Designing a minibinder against a Calditrichota response regulator

A tryptophan stands out on this target, a response regulator from Calditrichota, possibly a single domain of the full protein. It sits on a helix beside a methionine, a lysine and several leucines, with aspartate-bearing loops nearby. The binder is a helical protein of 85 residues.

Target sequence: MKNQSIREKLVLIVEDDFDLLWMIQKLLTLSGFQCLTAVTAAQGVEAFSRHFEEIGAVVLDLSLPDQSGELLAKEFLELSPQLPIIVTTGFEDREQRRTLEEMGIFAYLIKPFDLTQLVDTLKSTYSSTAP

Starting binder sequence: QEESLRGMSVETLIRMVEDYVEEAVDAGDPVARDIGELYGFAYRYVKKKMREARSRREKRRLRRFFQPLLIFLLEIILERRRERQ

Predicted complex (target, then binder):
Amino acid sequence: MKNQSIREKLVLIVEDDFDLLWMIQKLLTLSGFQCLTAVTAAQGVEAFSRHFEEIGAVVLDLSLPDQSGELLAKEFLELSPQLPIIVTTGFEDREQRRTLEEMGIFAYLIKPFDLTQLVDTLKSTYSSTAP
Amino acid sequence: QEESLRGMSVETLIRMVEDYVEEAVDAGDPVARDIGELYGFAYRYVKKKMREARSRREKRRLRRFFQPLLIFLLEIILERRRERQ
């Protein structure tokens, strides 16, 4: 299946590693997604606010230069409780992970993660609403 | 049977991606350039991180990062090649 439906999700990617961000964006675009990118929490908040009703999923790094990604995830889920948020991190903190999972994040990925796992995870946010 | 891609070494997958991207570019496939760019960027990214890695465990994690991406790109290339034929 080469093409998604015309209701493809707009994915907000918040990641401060420019190289990783570029690879994620390119991979998701090849997989049929549309992307917004942010390299800081502030940019992520701005993009989210501006595109609130269009964003269908968020890929969110916990280690951002200006703010904890955990706080950003909380903020986004307060505004949109059903929003699929996929969190990425350089190392697993079990207490932080439990807190995020209790908030309702969709998935928790540990870097370096399989980028194709990210694609599969995003695709599963579609199937969780149907048949 | 394409389960054999998962059994291939990273080095073999690299050669296959490079060969098939070149073939797709020569055939005028419009996505070949994008696939080649992602591959080349990812290769340089992994090479840089390998140089920075301090243990065999870190190096193994980088190979586990790169291998699925190579397979993913190959699956796209091979599917598109079939469609041209």
């Amino acid at each position: 299946m080469k093409n998604q439906s015309i209701r493809e999700k707009l994915v907000l990617i918040v990641e401060d590693d420019f190289d990783l961000l570029w690879m994620i964006q390119k991979l998701l675009t090849l997989s049929g997604f549309q992307c917004l990118t942010a390299v800081t929490a502030a940019q992520g908040v701005e993009a989210f606010s501006r595109h609130f009703e269009e964003i269908g999923a968020v890929v969110l790094d916990l280690s951002l230069p200006d703010q904890s990604g955990e706080l950003l995830a909380k903020e986004f889920l307060e505004l949109s409780p059903q929003l699929p948020i996929i969190v990425t991190t350089g190392f697993e903190d079990r207490e932080q992970r439990r807190t995020l999972e209790e908030m309702g994040i969709f998935a928790y990925l540990i870097k370096p993660f399989d980028l194709t796992q990210l694609v599969d995870t995003l695709k599963s946010t579609y199937s969780s609403t149907a048949p | 049977q394409e389960e054999s891609l998962r059994g291939m070494s990273v080095e073999t997958l690299i050669r296959m991606v490079e060969d098939y991207v070149e073939e797709a570019v020569d055939a005028g496939d419009p996505v070949a350039r994008d696939i080649g760019e992602l591959y080349g960027f990812a290769y340089r990214y992994v090479k840089k991180k390998m140089r920075e890695a301090r243990s065999r465990r870190e190096k193994r994690r980088l190979r586990r990062f790169f291998q699925p991406l190579l397979i993913f790109l190959l699956e796209i290339i091979l599917e598109r090649r079939r469609e041209r034929q």

Every structure here is predicted, and every outcome comes from comparing modeled interfaces rather than from measurement. Each variant is built on the best design so far, the incumbent, and compared with it.

The starting binder uses its third and fourth helices. On the third, Asp34 and Glu37 form salt bridges with target Lys26, Ile35 meets Leu30, and Leu38 lies across Met23, Lys26 and Leu27. Further along, binder Phe41 covers target Asp19, Trp22 and Met23, and Tyr45 rests on Asp19 and Met23. On the fourth helix, Phe65 contacts target Met23 and Leu115, Pro68 sits against Asp114, and Phe72 spans Leu27 and Thr116.

The first variant models Glu37→Leu/Lys48→Ile/Glu83→Asp, and it appears to impair predicted binding. Binder position 37 gives up its salt bridge with target Lys26 and leans on Trp22 instead, as Leu38 now does too. Binder Tyr45 loses touch with target Asp19, while positions 48 and 83 have no lasting contact in either form. Trading a charge pair for nonpolar contact may be a poor bargain here, but the three replacements cannot be separated.

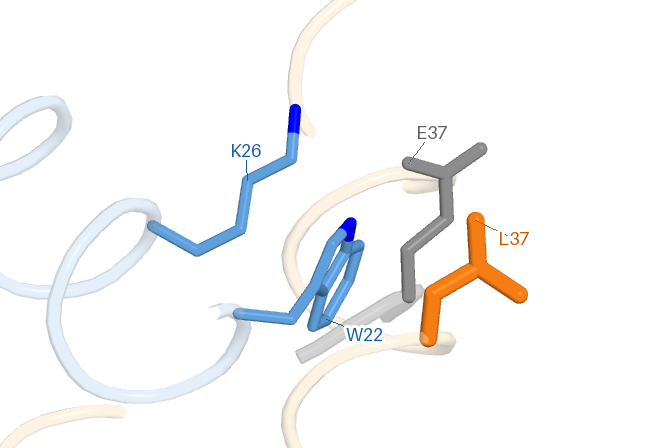
Glu37→Leu beside target Trp22 and Lys26, with the old side chain in gray, the new one in orange and target residues in blue. Throughout, dashed lines are the polar contacts of just the one model drawn; a bond that most other predictions lack is treated as absent in the text.

Val25→Ile, set against the incumbent, is computed to be about equivalent. This position lies on the binder's second helix, and neither side chain holds a contact with the target. One extra methylene away from the interface would be expected to matter little, and the starting design remains the incumbent.

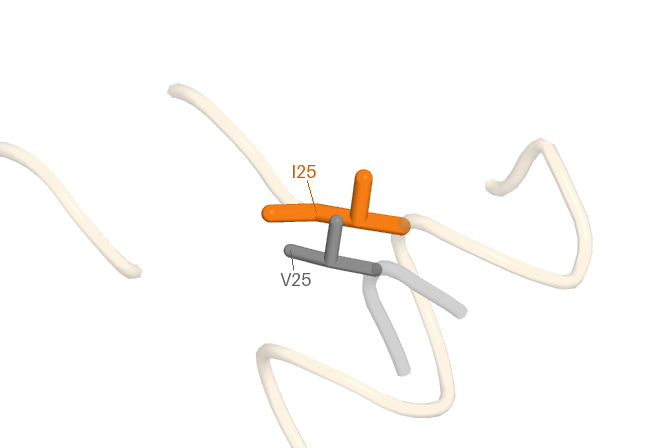
Val25→Ile, with no target residue near enough to be drawn.

Predicted binding with Glu37→Ala/Tyr45→Leu/Lys49→Arg worsens sharply. The binder can no longer be placed on the target with confidence, so there are no new contacts to read. We can only say what is removed from the third helix: the carboxylate that pairs with target Lys26 and the ring that covers Asp19 and Met23. Binder Lys49 has no regular partner beforehand. Losing two interface side chains at once is a plausible cause, though neither is isolated.

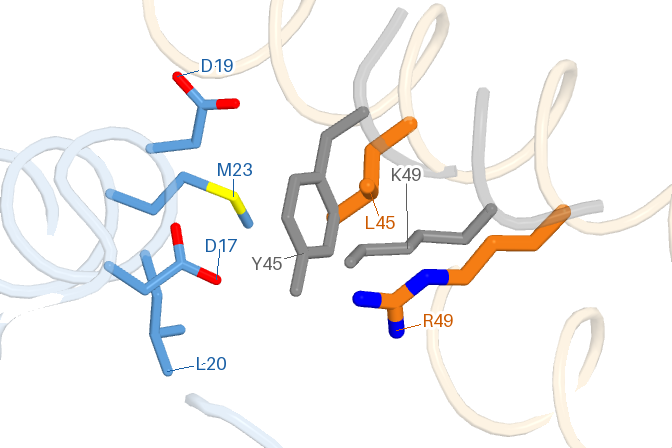
Tyr45→Leu and Lys49→Arg, shown with target Asp17, Asp19, Leu20 and Met23.

Modeling Glu83→Ala suggests essentially unchanged binding. The residue is near the end of the binder's fourth helix and does not engage the target as either glutamate or alanine. Its charge seems dispensable, which hints that the first variant's loss arises at another position. The incumbent stays.

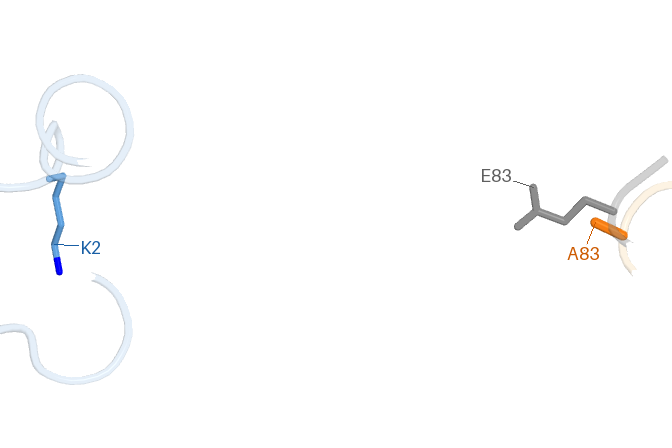
Glu83→Ala, shown with target Lys2.

Next comes Ala42→Val/Phe65→Leu/Leu73→Ala, which is predicted to impair binding severely. Binder Ala42 only grazes target Met23, whereas valine presses against it. Meanwhile, position 65 leaves target Met23 and Leu115 for Phe113, and binder Leu69 picks up Leu115. Shortening residue 73 removes its faint contact with target Leu30. My reading is that the nonpolar center fits less well after this rearrangement, with a branched side chain perhaps crowding Met23, but no single replacement can be blamed.

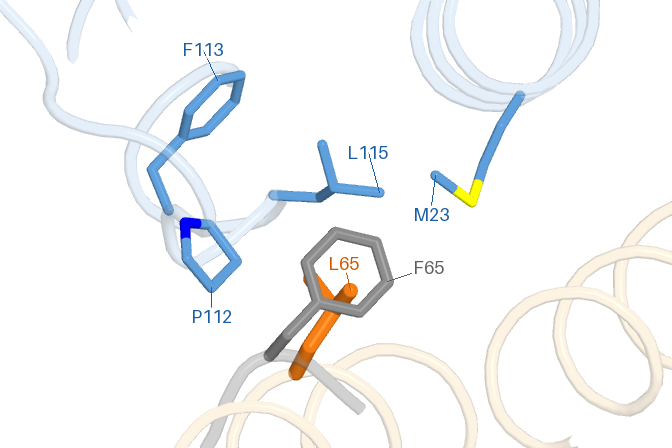
Phe65→Leu among target Met23, Pro112, Phe113 and Leu115.

Against the incumbent, Leu38→Val/Arg61→Leu/Phe72→Ile comes out far weaker in the prediction. The shorter Val38 keeps target Lys26 but no longer reaches Met23 or Leu27, and the salt bridges from binder Asp34 and Glu37 both disappear. There are gains elsewhere. Leu61 settles on target Pro112, which the arginine only brushes, and Ile72 adds Leu115 and Val119 to the phenylalanine's partners. Binder Leu69 and Ile76 also find target Leu115 and Leu30, respectively. These new nonpolar contacts on the fourth helix apparently cannot make up for what the third loses.

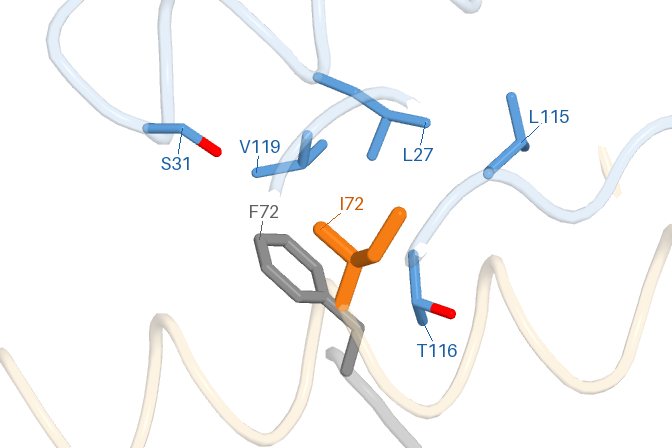
Phe72→Ile, shown with target Leu27, Ser31, Leu115, Thr116 and Val119.

With Pro68→Lys/Glu79→Lys/Glu83→Tyr, modeled binding worsens. A lysine next to target Asp114 looks attractive on paper, but Lys68 merely lies against it, as the proline does, without forming a salt bridge. Binder positions 79 and 83, further along the fourth helix, remain out of contact. The variant is considerably more positive in charge, but the contacts offer no explanation for the loss.

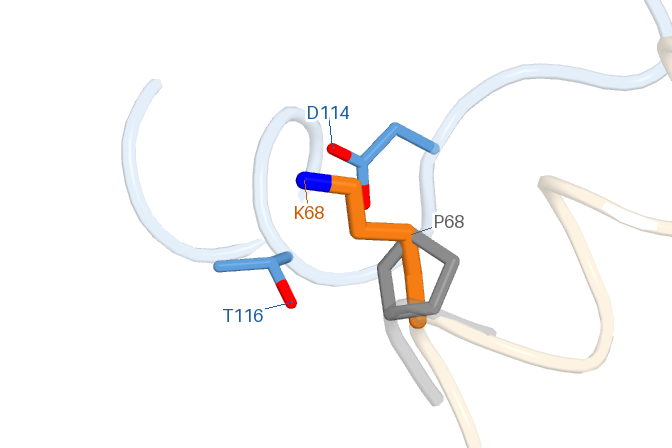
Pro68→Lys beside target Asp114 and Thr116.

The calculation for Arg80→Tyr suggests poorer binding. Neither side chain at this late position on the fourth helix keeps a contact with the target. The one visible difference is that binder Ile35 comes away from target Leu30. The effect is therefore presumably indirect, perhaps a small shift in how the helices sit, and the starting design is still the incumbent.

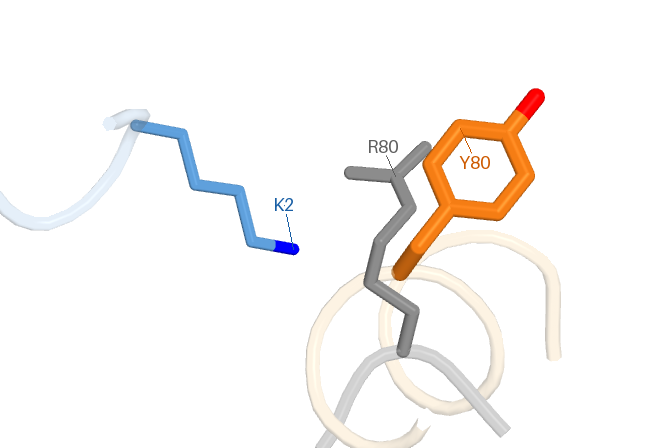
Arg80→Tyr, shown with target Lys2.

What is modeled next is Tyr39→Val/Ala42→Ser/Arg84→Ala, and it appears to enhance binding. None of these residues gains a contact itself: 39 and 84 stay clear of the target, and Ser42 skims Met23 much as alanine does. The changes appear around them. Binder Tyr45 reaches target Leu20, Lys49 forms a salt bridge with Asp17, and Leu62 meets Pro112, although Glu37 lets go of Lys26. Changing side chains on the third helix may let the binder settle closer to the target's loops, but the credit belongs to the set. All three replacements enter the new incumbent.

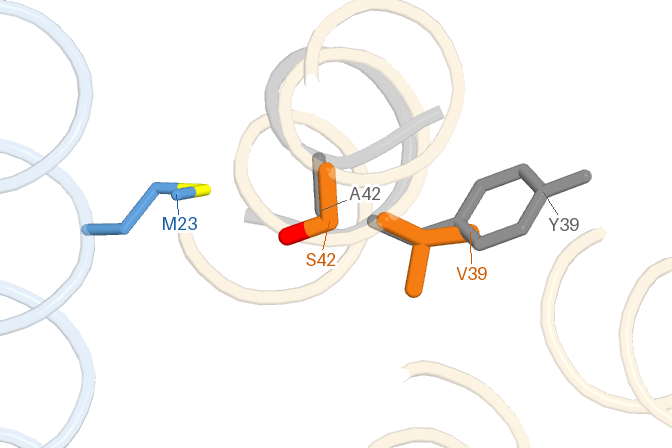
Ala42→Ser and Tyr39→Val, shown with target Met23.

Met50→Ile is predicted to be weaker than this incumbent. The position is on the binder's third helix and has no persistent target contact before or after. Binder Tyr45 actually gains a hydrogen bond to target Asp17, so the contacts do not account for the result. A β-branched residue might suit the helix or its internal packing less well, but that is conjecture. Methionine stays.

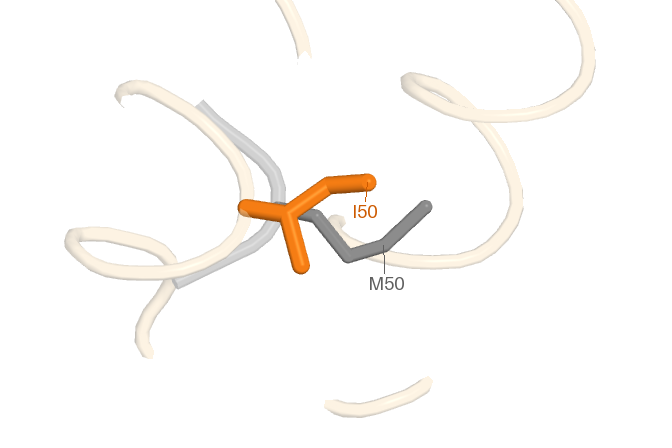
Met50→Ile, with no target residue within drawing range.

Computed binding with Pro68→Asn holds about level. The asparagine keeps the proline's contact with target Asp114 and adds a hydrogen bond to it, and binder Glu37 recovers its salt bridge with target Lys26. An amide is a sensible partner for a carboxylate, but an exposed hydrogen bond competes with water and may yield little. The replacement is not adopted here.

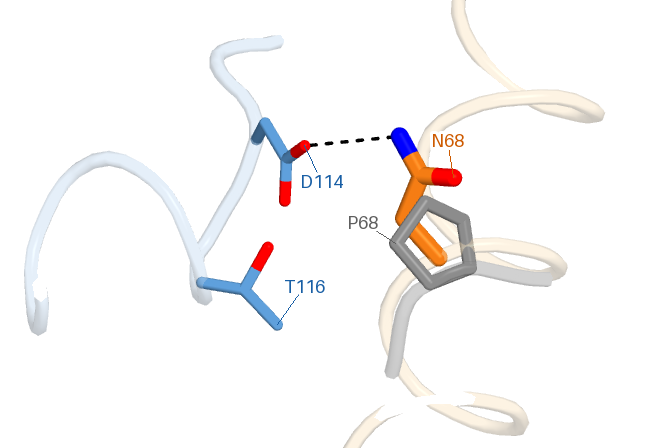
Pro68→Asn next to target Asp114 and Thr116.

Evaluating Leu69→Val points to much poorer predicted binding. On the binder's fourth helix, Leu69 reaches target Leu27. Valine loses that contact and touches Leu115 instead, while binder Phe65 loses a contact it has with target Phe113 in the incumbent. Since this is a lone replacement, the lesson is unusually clean: being nonpolar is not enough, and the position seems to need leucine's reach and shape. Leu69 is retained.

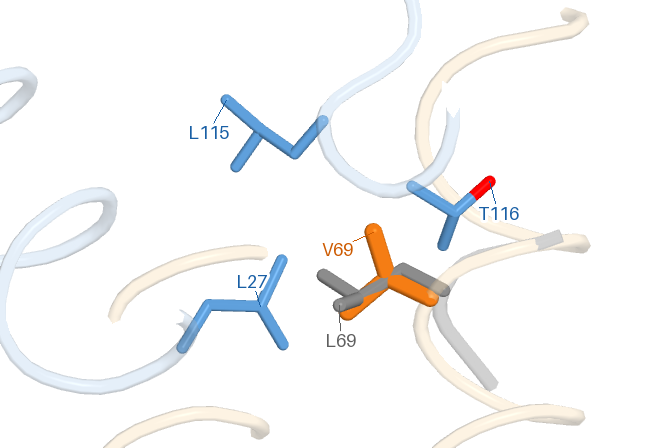
Leu69→Val, shown with target Leu27, Leu115 and Thr116.

The variant Asp26→Arg/Pro68→Asn/Phe72→Tyr appears, in the model, to strengthen binding. Binder Tyr72 keeps the ring against target Leu27 and Thr116, and its hydroxyl adds a hydrogen bond to Ser31. Asn68 again bonds to target Asp114, while binder residue 26, on the second helix, stays out of contact. Because Asn68 alone is neutral, tyrosine is the likeliest contributor, offering a polar tip without sacrificing packing. Still, an effect of Arg26 or of the combination cannot be excluded. All three are carried forward.

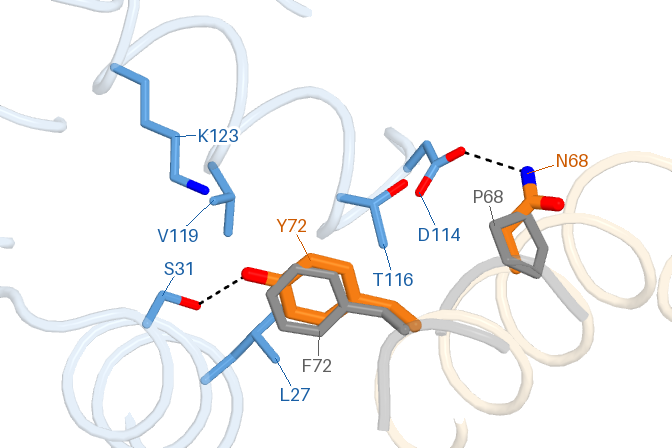
Phe72→Tyr and Pro68→Asn with target Leu27, Ser31, Asp114, Thr116, Val119 and Lys123.

Compared with that incumbent, Asp34→Leu/Leu38→Val/Leu73→Glu is computed to be far weaker. Leu34 touches target Lys26 and Leu30 but cannot form the aspartate's salt bridge. Val38 contacts target Trp22, Lys26 and Leu27 but misses Met23, which binder Phe41 loses as well. Binder Ile76 gains target Leu30, and Glu73 puts a charged side chain against nonpolar Leu27, where leucine makes only light contact. Both variants containing Val38 lose its Met23 contact and the Asp34 bridge, which suggests that these matter, though neither variant isolates them. The incumbent stands.

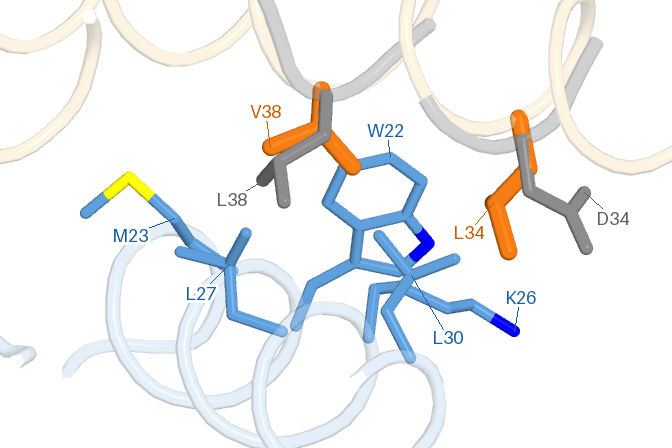
Leu38→Val and Asp34→Leu with target Trp22, Met23, Lys26, Leu27 and Leu30.

Predicted binding with Phe65→Met improves. Methionine keeps the ring's contact with target Leu115, and the gains lie elsewhere: binder Tyr45 hydrogen-bonds to target Asp17, and Arg61 to the backbone of Pro112. A slim, flexible side chain may let the two surfaces close more comfortably. Smaller size alone is an unsafe explanation, since branched leucine here, in a variant with other changes, loses Leu115 and fares badly. Met65 joins the incumbent.

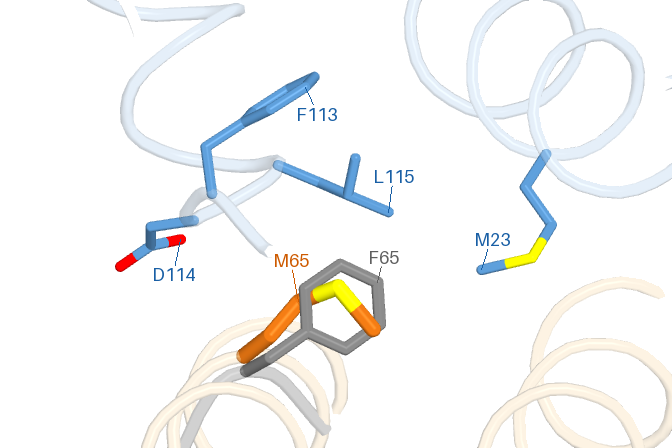
Phe65→Met among target Met23, Phe113, Asp114 and Leu115.

Modeling Phe41→Tyr/Leu69→Glu/Tyr72→Arg suggests poorer binding. Tyr41 keeps the same partners, target Asp19, Trp22 and Met23, but Glu69 abandons Leu27 and only skims Leu115 and Thr116. Arg72 retains target Thr116 and forms a salt bridge with Asp120, yet loses Leu27 and Ser31 and comes close to the like-charged Lys123. Binder Leu38 and Met65 gain target Trp22 and Pro112, respectively, while Glu37 loses its bridge and Tyr45 leaves Asp17 and Asp19. Uncovering Leu27 is a likely cost, consistent with the valine result at 69, and the variant is set aside.

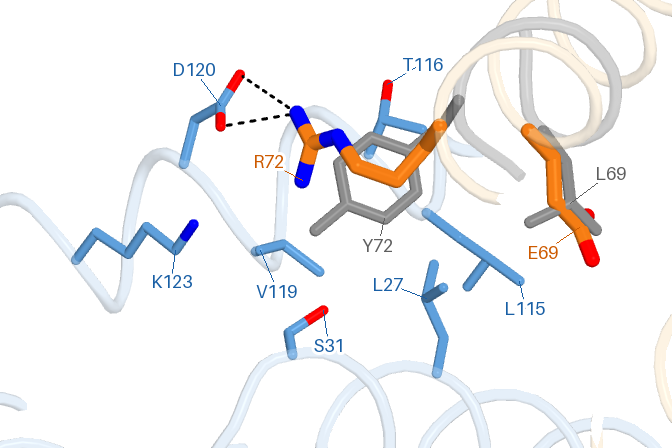
Tyr72→Arg and Leu69→Glu with target Leu27, Ser31, Leu115, Thr116, Val119, Asp120 and Lys123.

The best design overall is the Met65 variant, which carries Asp26→Arg/Tyr39→Val/Ala42→Ser/Phe65→Met/Pro68→Asn/Phe72→Tyr/Arg84→Ala. It is predicted to bind far better than the starting design, and its interface is modeled with confidence.

Final binder sequence: QEESLRGMSVETLIRMVEDYVEEAVRAGDPVARDIGELVGFSYRYVKKKMREARSRREKRRLRRMFQNLLIYLLEIILERRREAQ

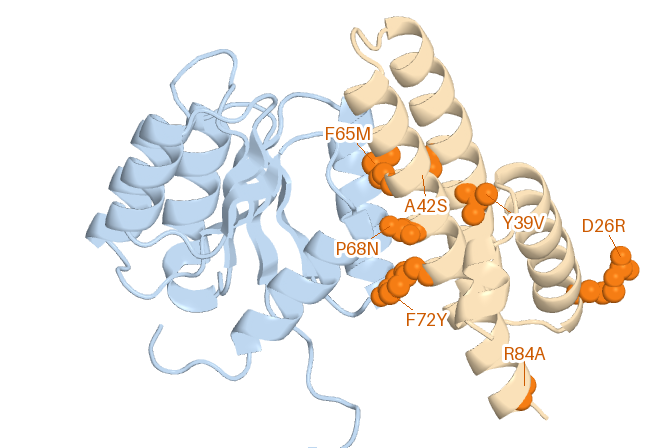
The final complex, with the target in pale blue, the binder in pale orange and side chains that differ from the start as orange spheres.

The predictions favor a binder that covers the target's nonpolar center with side chains of the right reach. That means leucine at binder position 38 for target Met23 and Leu27, leucine at 69 for Leu27, isoleucine at 35 for Leu30, and flexible methionine at 65 for Leu115. Aromatic rings suit the borders: Phe41 over target Trp22 and Met23, Tyr45 over Leu20 and Met23 with a hydrogen bond to Asp17, and Tyr72 over Leu27 and Thr116 with a hydrogen bond to Ser31. The evidence is most direct at 65 and 69, where single replacements change the outcome.

Around that center, the models favor complementary polar groups. Binder Asp34 and the more intermittent Glu37 pair with target Lys26, Lys49 pairs with Asp17, and Asn68 bonds to Asp114, though with no clear gain alone. Binder Arg61 bonds to the backbone of target Ile110 and Pro112, with Glu58 and Leu62 also resting on that proline. The predictions argue against valine at 38 or 69, charged residues facing target Leu27, and stripping the acids from around Lys26. They also counsel care away from the interface, where Met50→Ile and Arg80→Tyr each weaken modeled binding without any lasting target contact.